# Side-chain substitutions in a minibinder for an HNH Cas9-type domain

The target is an HNH Cas9-type domain-containing protein from Gammaproteobacteria: MAKDTPSMAKNKIKRCLWAIYDQHPKKSEVDSLWTYFESKCAYCGVEIERSSRTGHVDHLIPSAEGGSNSIHNHVLACARCNGDEKREEDWLTFLSKKSGKSSIFEQRRSNIEEWLSLMPPNGTNTALKSEVEKVVDKALKDFDSAVAQVRSLINVNDRG

The starting design is a 78-residue minibinder: MKLSEEELYRKARRAVVIVYMAAYNNGENLSPAEIFRRGLREVDPKFENVPPFAVVSDPADDRSFAAAWRAVRRGEAA

Predicted complex (target, then binder):
């Protein structure tokens, strides 16, 4: 049975604050991405029917490598490229494998890089991320202090 | 040389989506018509004075863009 603990509250505070910095894409942003990539896989160019569940809105730079959740760090990818072949491979290396010809590679790279370039500055700024981390840490410390204060008040009242 | 009509359409469509996303990201409250005009201007200076009757309800939507594009192209041909 779940209950309200200080640890659970701190996790929520942490998640809420980080979500201000690094929000997942909204539906309208996903719609714009599908329009931008013309319902085609960014890597291999195959047309994707949106209703088919075979298209994925996939991180260009993986979260494990510091990639943000910004829509501009996502591309439209077919199931084969997304799930079967690329996985954690560098996107530029993968794109080279899928494009076959230098002109096709350059066109697809330019399309992806132009989309990526629309990312607001805070989405890739490691220094800003570090500053946000400091704010999060302070909020968690302040919460710990409040917990200690309430426990102290309760201990005094319980002496009766 | 000159871009084919299809190439011009795709270039204009992409430019409009880019302007739309830039405005969206910055919290700018641009009208659909202004987004459309700015996108077209990036493609070719001849589109700088796109008439206000060019109707765009959603510049990121394919159908809305296509309708507005046809109106502009018909007006330019006349």

The site is mostly helical. It includes the target's Glu29, Ser32, Thr35 and Tyr36 on one stretch, Asn111, Glu114, Trp115 and Leu118 on another, and the loop residues Glu38 and His72. The binder faces it mainly with its first helix.

Every structure and outcome here is a computational prediction, not a measurement. Each round alters the best design so far, called the reference, and is compared with it.

## Round 1: glutamate in place of Arg13

Q: What does reversing the charge at binder position 13 do?

A: It is predicted to be deleterious. Arg13, on the first helix, hydrogen-bonds to the backbone of the target's Thr35, and the variant has no reliable pose. Glutamate cannot donate that bond and may be repelled by the target's nearby Glu38.

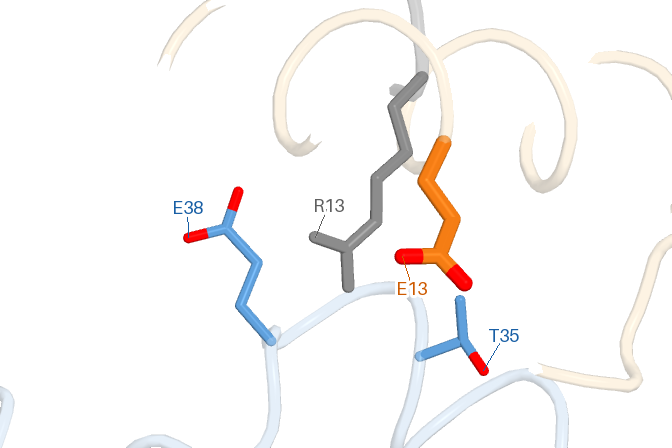
Glutamate in place of Arg13 near Thr35 and Glu38, with the old side chain gray, the new one orange and target residues blue. These views use one predicted model apiece and draw its polar contacts as dashes; the text goes by what most predictions agree on, which may be fewer bonds.

## Round 2: tyrosine in place of Arg13, phenylalanine in place of Tyr24, asparagine in place of Ala60

Q: How do two helix substitutions and one in a loop fare together?

A: They bring a large predicted loss. In the reference, Arg13 and the backbone of Ala60 hydrogen-bond to the target's Thr35, and Tyr24 to its Glu29. Phenylalanine lacks tyrosine's hydroxyl, which may matter, but the variant's placement is uncertain and no single substitution can be blamed.

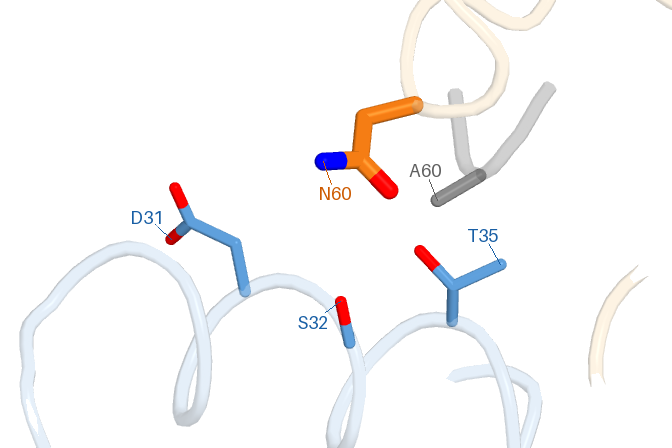
Asparagine in place of Ala60, laid onto the earlier pose near the target's Asp31, Ser32 and Thr35.

## Round 3: glutamate in place of Tyr24

Q: Can an acid stand in for this first-helix tyrosine?

A: The variant scores below the reference. Tyr24 rests against the target's Glu29 as well as hydrogen-bonding to it. No dependable pose emerges for glutamate, which would probably set one negative charge against another.

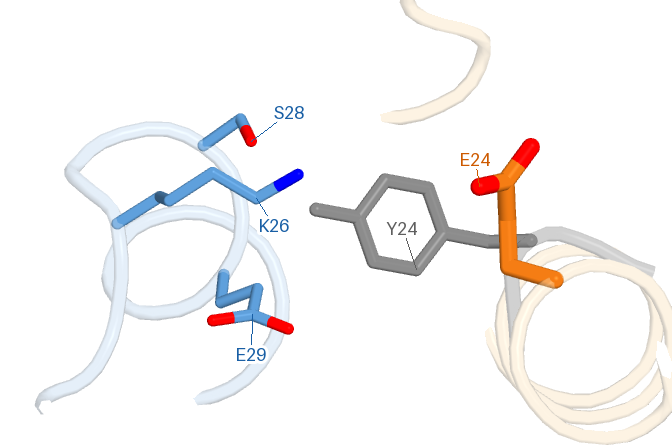
Glutamate in place of Tyr24, with the target's Lys26, Ser28 and Glu29.

## Round 4: valine in place of Asp62

Q: What about a hydrophobic side chain here on the third helix?

A: The result is a predicted loss. Asp62 only grazes the target's Thr35, so contacts do not explain why the variant lacks a trustworthy pose. Valine may suit the binder's own helix poorly.

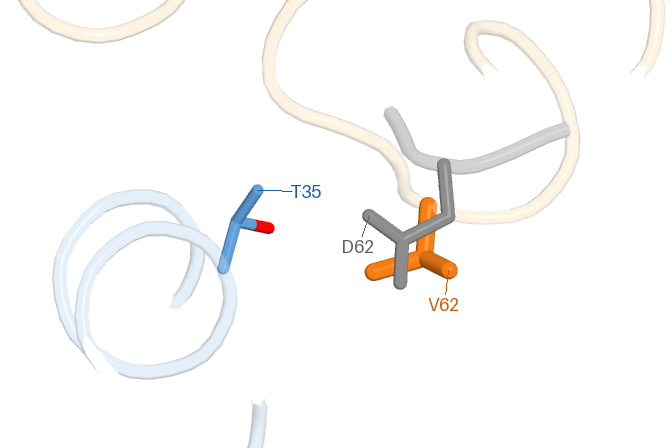
Valine in place of Asp62, beside the target's Thr35.

## Round 5: asparagine in place of Arg14, threonine in place of Ile18, histidine in place of Met21

Q: What happens with three polar replacements along the first helix?

A: The design scores far below the reference. Arg14 pairs with the target's Glu114, Ile18 lies against its Tyr36, Glu114 and Leu118, and Met21 against its Ser32, His72 and Trp115. The variant cannot be placed reliably. It plausibly sacrifices both charge pairing and hydrophobic packing, in unknown proportions.

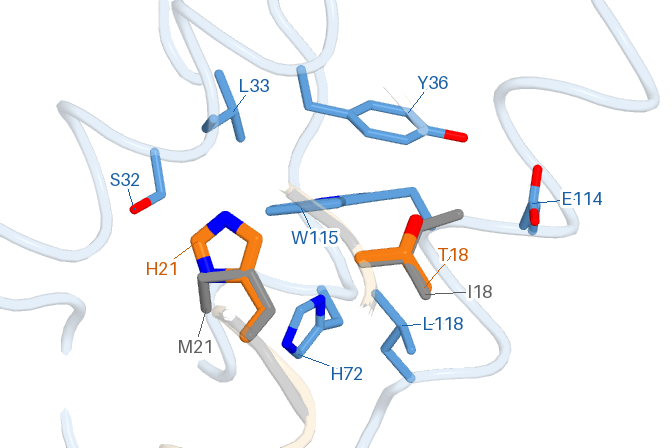
Histidine in place of Met21 and threonine in place of Ile18, laid onto the earlier pose near the target's Tyr36, His72, Trp115 and Leu118.

## Round 6: asparagine in place of Arg14

Q: What does this substitution do alone?

A: It is predicted to be strongly deleterious, leaving no credible pose. Besides its salt bridge to Glu114, Arg14 lies along the target's Tyr36 and Asn111 and hydrogen-bonds to the latter. Asparagine is uncharged and probably too short to cover these partners.

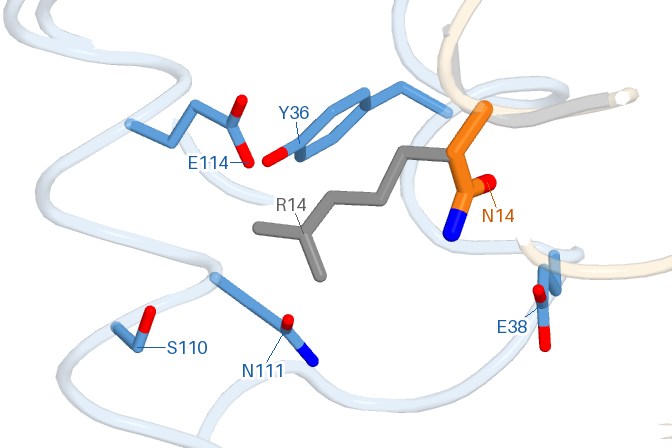
Asparagine in place of Arg14, laid onto the earlier pose near the target's Tyr36, Glu38, Asn111 and Glu114.

## Round 7: tyrosine in place of Arg10, tyrosine in place of Ile18, lysine in place of Tyr20

Q: How does the first helix respond to two new rings and a lysine?

A: A large loss is predicted. Arg10 forms a salt bridge with the target's Glu38, Ile18 sits in the middle of the interface, and Tyr20 just brushes the target's Ser32. A ring could crowd position 18, but with no reliable pose and three changes, that remains a guess.

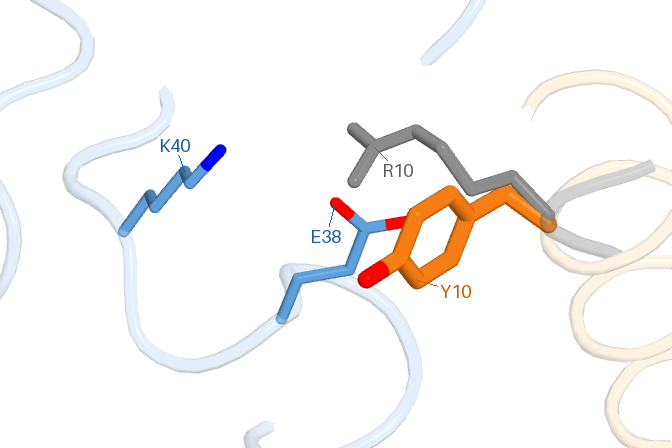
Tyrosine in place of Arg10, laid onto the earlier pose near the target's Glu38 and Lys40.

## Round 8: glycine in place of Arg10

Q: What if this side chain is removed altogether?

A: The substitution is predicted to be beneficial, and it enters the reference. Arg10 pairs with the target's Glu38 but also sits near its like-charged Lys40. Glycine hardly touches Glu38, and the binder's Arg14 now forms a salt bridge there. The binder's Ile18 also gains the target's Trp115, while its Asn25 loses Pro120 on the target. Relieving repulsion and freeing Glu38 may outweigh the lost pairing.

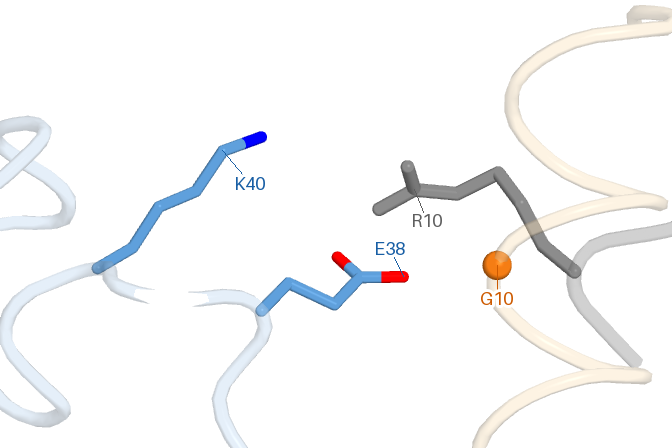
Glycine in place of Arg10, with the target's Glu38 and Lys40.

## Round 9: leucine in place of Arg13, tyrosine in place of Ile18, histidine in place of Ala60

Q: How does the new reference take this combination?

A: It scores far lower. Arg13 now lies against the target's Glu38, Ile18 fits among its Tyr36, Glu114, Trp115 and Leu118, and Ala60 bonds to its Thr35 through the backbone. The variant's pose is unresolved. Crowding by tyrosine would again fit, though it is never tested alone.

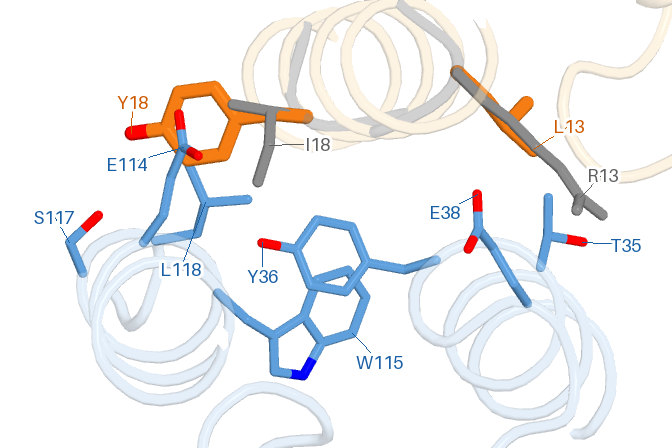
Tyrosine in place of Ile18 and leucine in place of Arg13, laid onto the earlier pose near the target's Tyr36, Glu38, Trp115 and Leu118.

## Round 10: arginine in place of Glu42

Q: What does a charge reversal on the second helix do?

A: It yields a predicted gain and is carried forward. Glu42 has no consistent target contact, whereas arginine reaches the target's Glu114 to form a salt bridge. A long, positive side chain seems to suit this acidic part of the site.

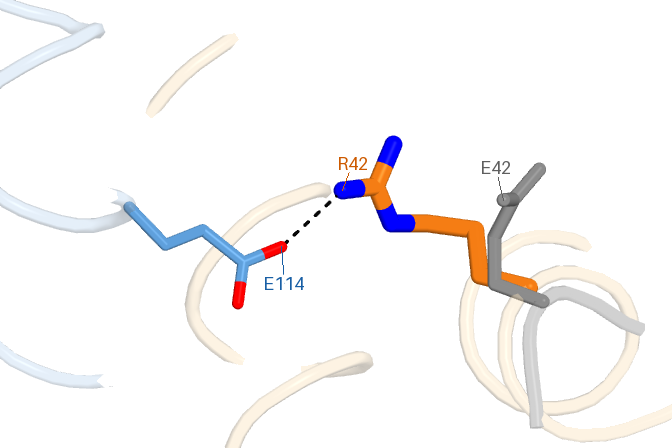
Arginine in place of Glu42, with the target's Glu114.

## Round 11: leucine in place of Ile18, asparagine in place of Ala60, glutamate in place of Arg63

Q: What comes of changing the first helix, a loop and the third helix at once?

A: The variant scores above the reference and replaces it, with all three substitutions. Leu18 keeps isoleucine's partners on the target. Ala60 by now only skims the target's Thr35, while Asn60 nestles against its Ser32 and hydrogen-bonds to it. Position 63 makes no lasting target contact either way, and the binder's Arg42 loses its salt bridge.

The new hydrogen bond is a tempting explanation, but nothing isolates it. Asn60 also appears in the large predicted loss of round 2, so its company matters.

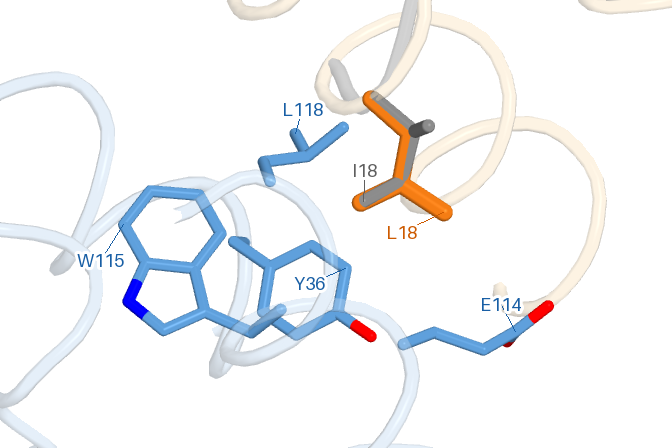
Leucine in place of Ile18, among the target's Tyr36, Glu114, Trp115 and Leu118.

## Round 12: glutamate in place of Tyr24

Q: How does this substitution fare in the updated design?

A: It is again predicted to be deleterious. Tyrosine's packing and hydrogen bond with the target's Glu29 disappear, and glutamate finds no steady partner, consistent with charge repulsion. A new hydrogen bond from the binder's Asn60 to the target's Thr35 apparently does not compensate.

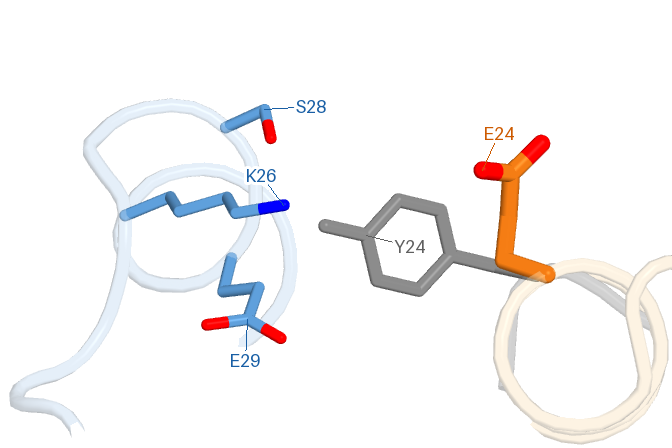
Glutamate in place of Tyr24 in the updated design, near the target's Lys26, Ser28 and Glu29.

## Round 13: methionine in place of Ala22

Q: What does a longer hydrophobic side chain do at this first-helix position?

A: It is predicted to be neutral and is not kept. Alanine scarcely reaches the target's Leu118, while methionine settles against it. The added contact may only offset the cost of ordering a flexible side chain.

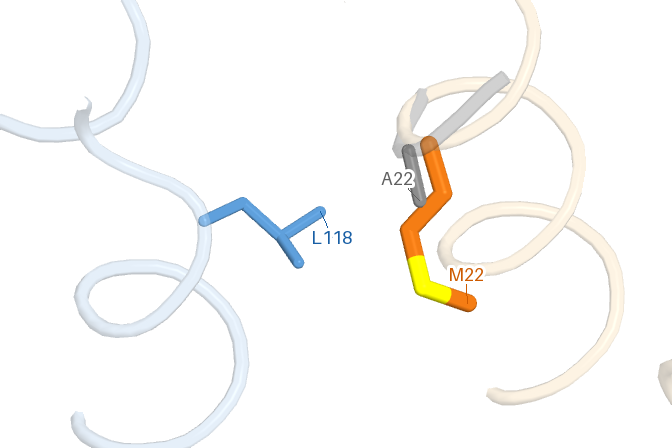
Methionine in place of Ala22, beside the target's Leu118.

## Round 14: valine in place of Arg14

Q: Can a small hydrophobic residue serve here?

A: Valine brings a large predicted loss, and its pose is uncertain. Arg14 lies against the target's Tyr36, hydrogen-bonds to its Asn111 and pairs with its Glu38. Valine's side chain can form neither polar interaction and has little reach.

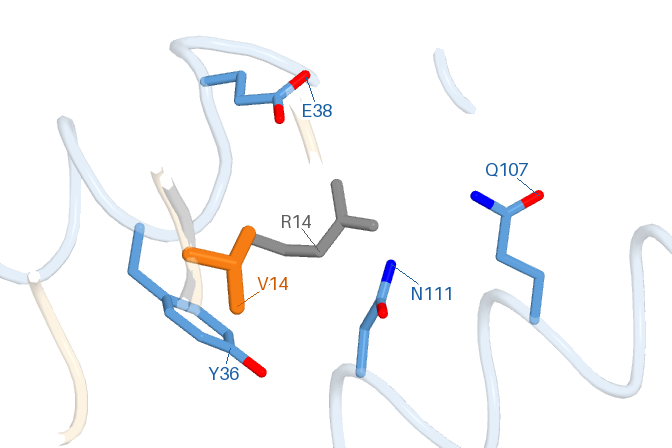
Valine in place of Arg14, laid onto the earlier pose near the target's Tyr36, Glu38, Gln107 and Asn111.

## Round 15: lysine in place of Arg14, lysine in place of Leu18, phenylalanine in place of Tyr24

Q: What follows from two lysines and one less hydroxyl?

A: The trio is predicted to be strongly deleterious, with no dependable pose. Lys14 keeps the charge but lacks arginine's broad hydrogen-bonding tip. Lys18 would put a charge against the target's Tyr36, Trp115 and Leu118, and Phe24 cannot hydrogen-bond to its Glu29. Any of these could contribute.

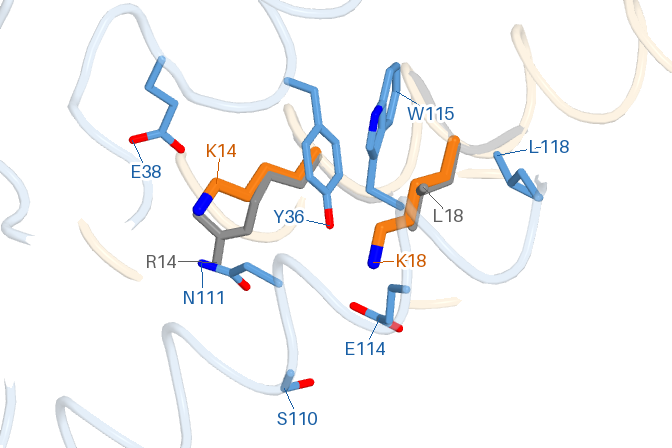
Lysine in place of both Leu18 and Arg14, laid onto the earlier pose near the target's Tyr36, Glu38, Trp115 and Leu118.

## Round 16: leucine in place of Met21

Q: Are these two hydrophobic residues interchangeable here?

A: Leucine scores far below methionine. Both touch the target's Ser32, His72 and Trp115, although the binder's Tyr24 loses its hydrogen bond to the target's Glu29. The contacts do not fully explain so large a drop. Perhaps unbranched methionine fits where leucine nudges the helix out of position.

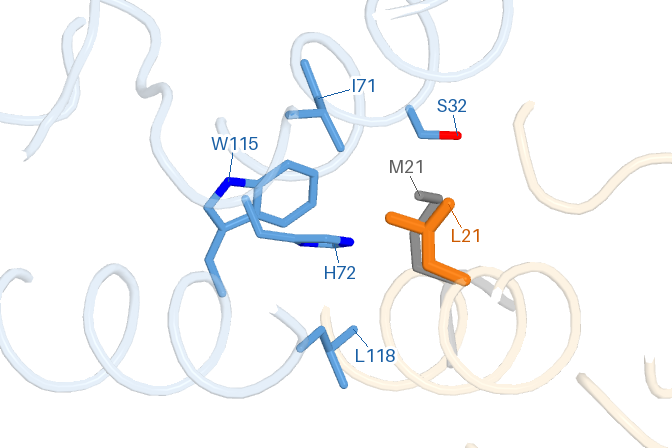
Leucine in place of Met21, among the target's Ser32, Ile71, His72, Trp115 and Leu118.

## Round 17: isoleucine in place of Arg14

Q: What about a branched side chain one carbon larger than valine?

A: This too is a large predicted loss, without a reliable pose. Like asparagine and valine, isoleucine lacks the length and charge that probably let arginine link the target's Glu38 and Asn111.

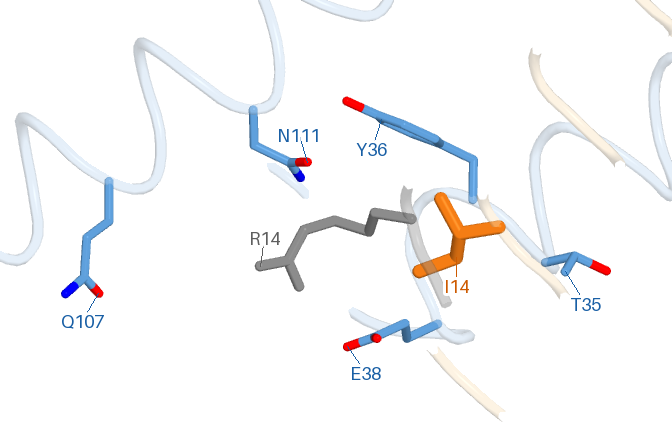
Isoleucine in place of Arg14, laid onto the earlier pose near the target's Tyr36, Glu38 and Asn111.

## The final design

The best design overall comes from round 11: MKLSEEELYGKARRAVVLVYMAAYNNGENLSPAEIFRRGLRRVDPKFENVPPFAVVSDPNDDESFAAAWRAVRRGEAA

It carries Gly10, Leu18, Arg42, Asn60 and Glu63, scores far above the start, and has a confidently predicted interface.

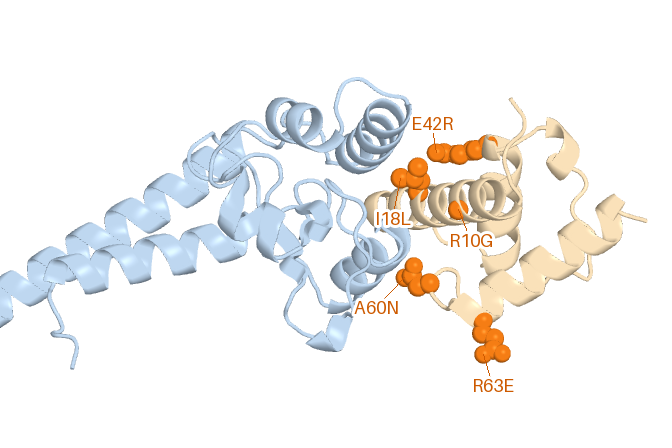
The final complex, with the target pale blue, the binder pale orange and side chains that differ from the start as orange spheres.

## What this target wants

The predictions favor a first helix with arginine at 14, reaching the target's Tyr36, Glu38 and Asn111. Beside it they favor a hydrophobic strip: Val17 against the target's Thr35 and Tyr36, leucine or isoleucine at 18 against its Tyr36, Trp115 and Leu118, and methionine at 21 against its Ser32, His72 and Trp115. Hydrogen bonds from the binder's Tyr24, Asn25 and Asn60 to the target's Glu29, His72 and Ser32, respectively, complete the interface.

Around the edges, the predictions prefer glycine to arginine at binder position 10 and arginine to glutamate at 42, although that salt bridge does not persist. Methionine at 22 adds no predicted benefit. They disfavor short, uncharged residues at 14, glutamate at 13 or 24, leucine at 21 and valine at 62. Tyrosine, threonine and lysine at 18 also look unpromising, though each is tested only in combination.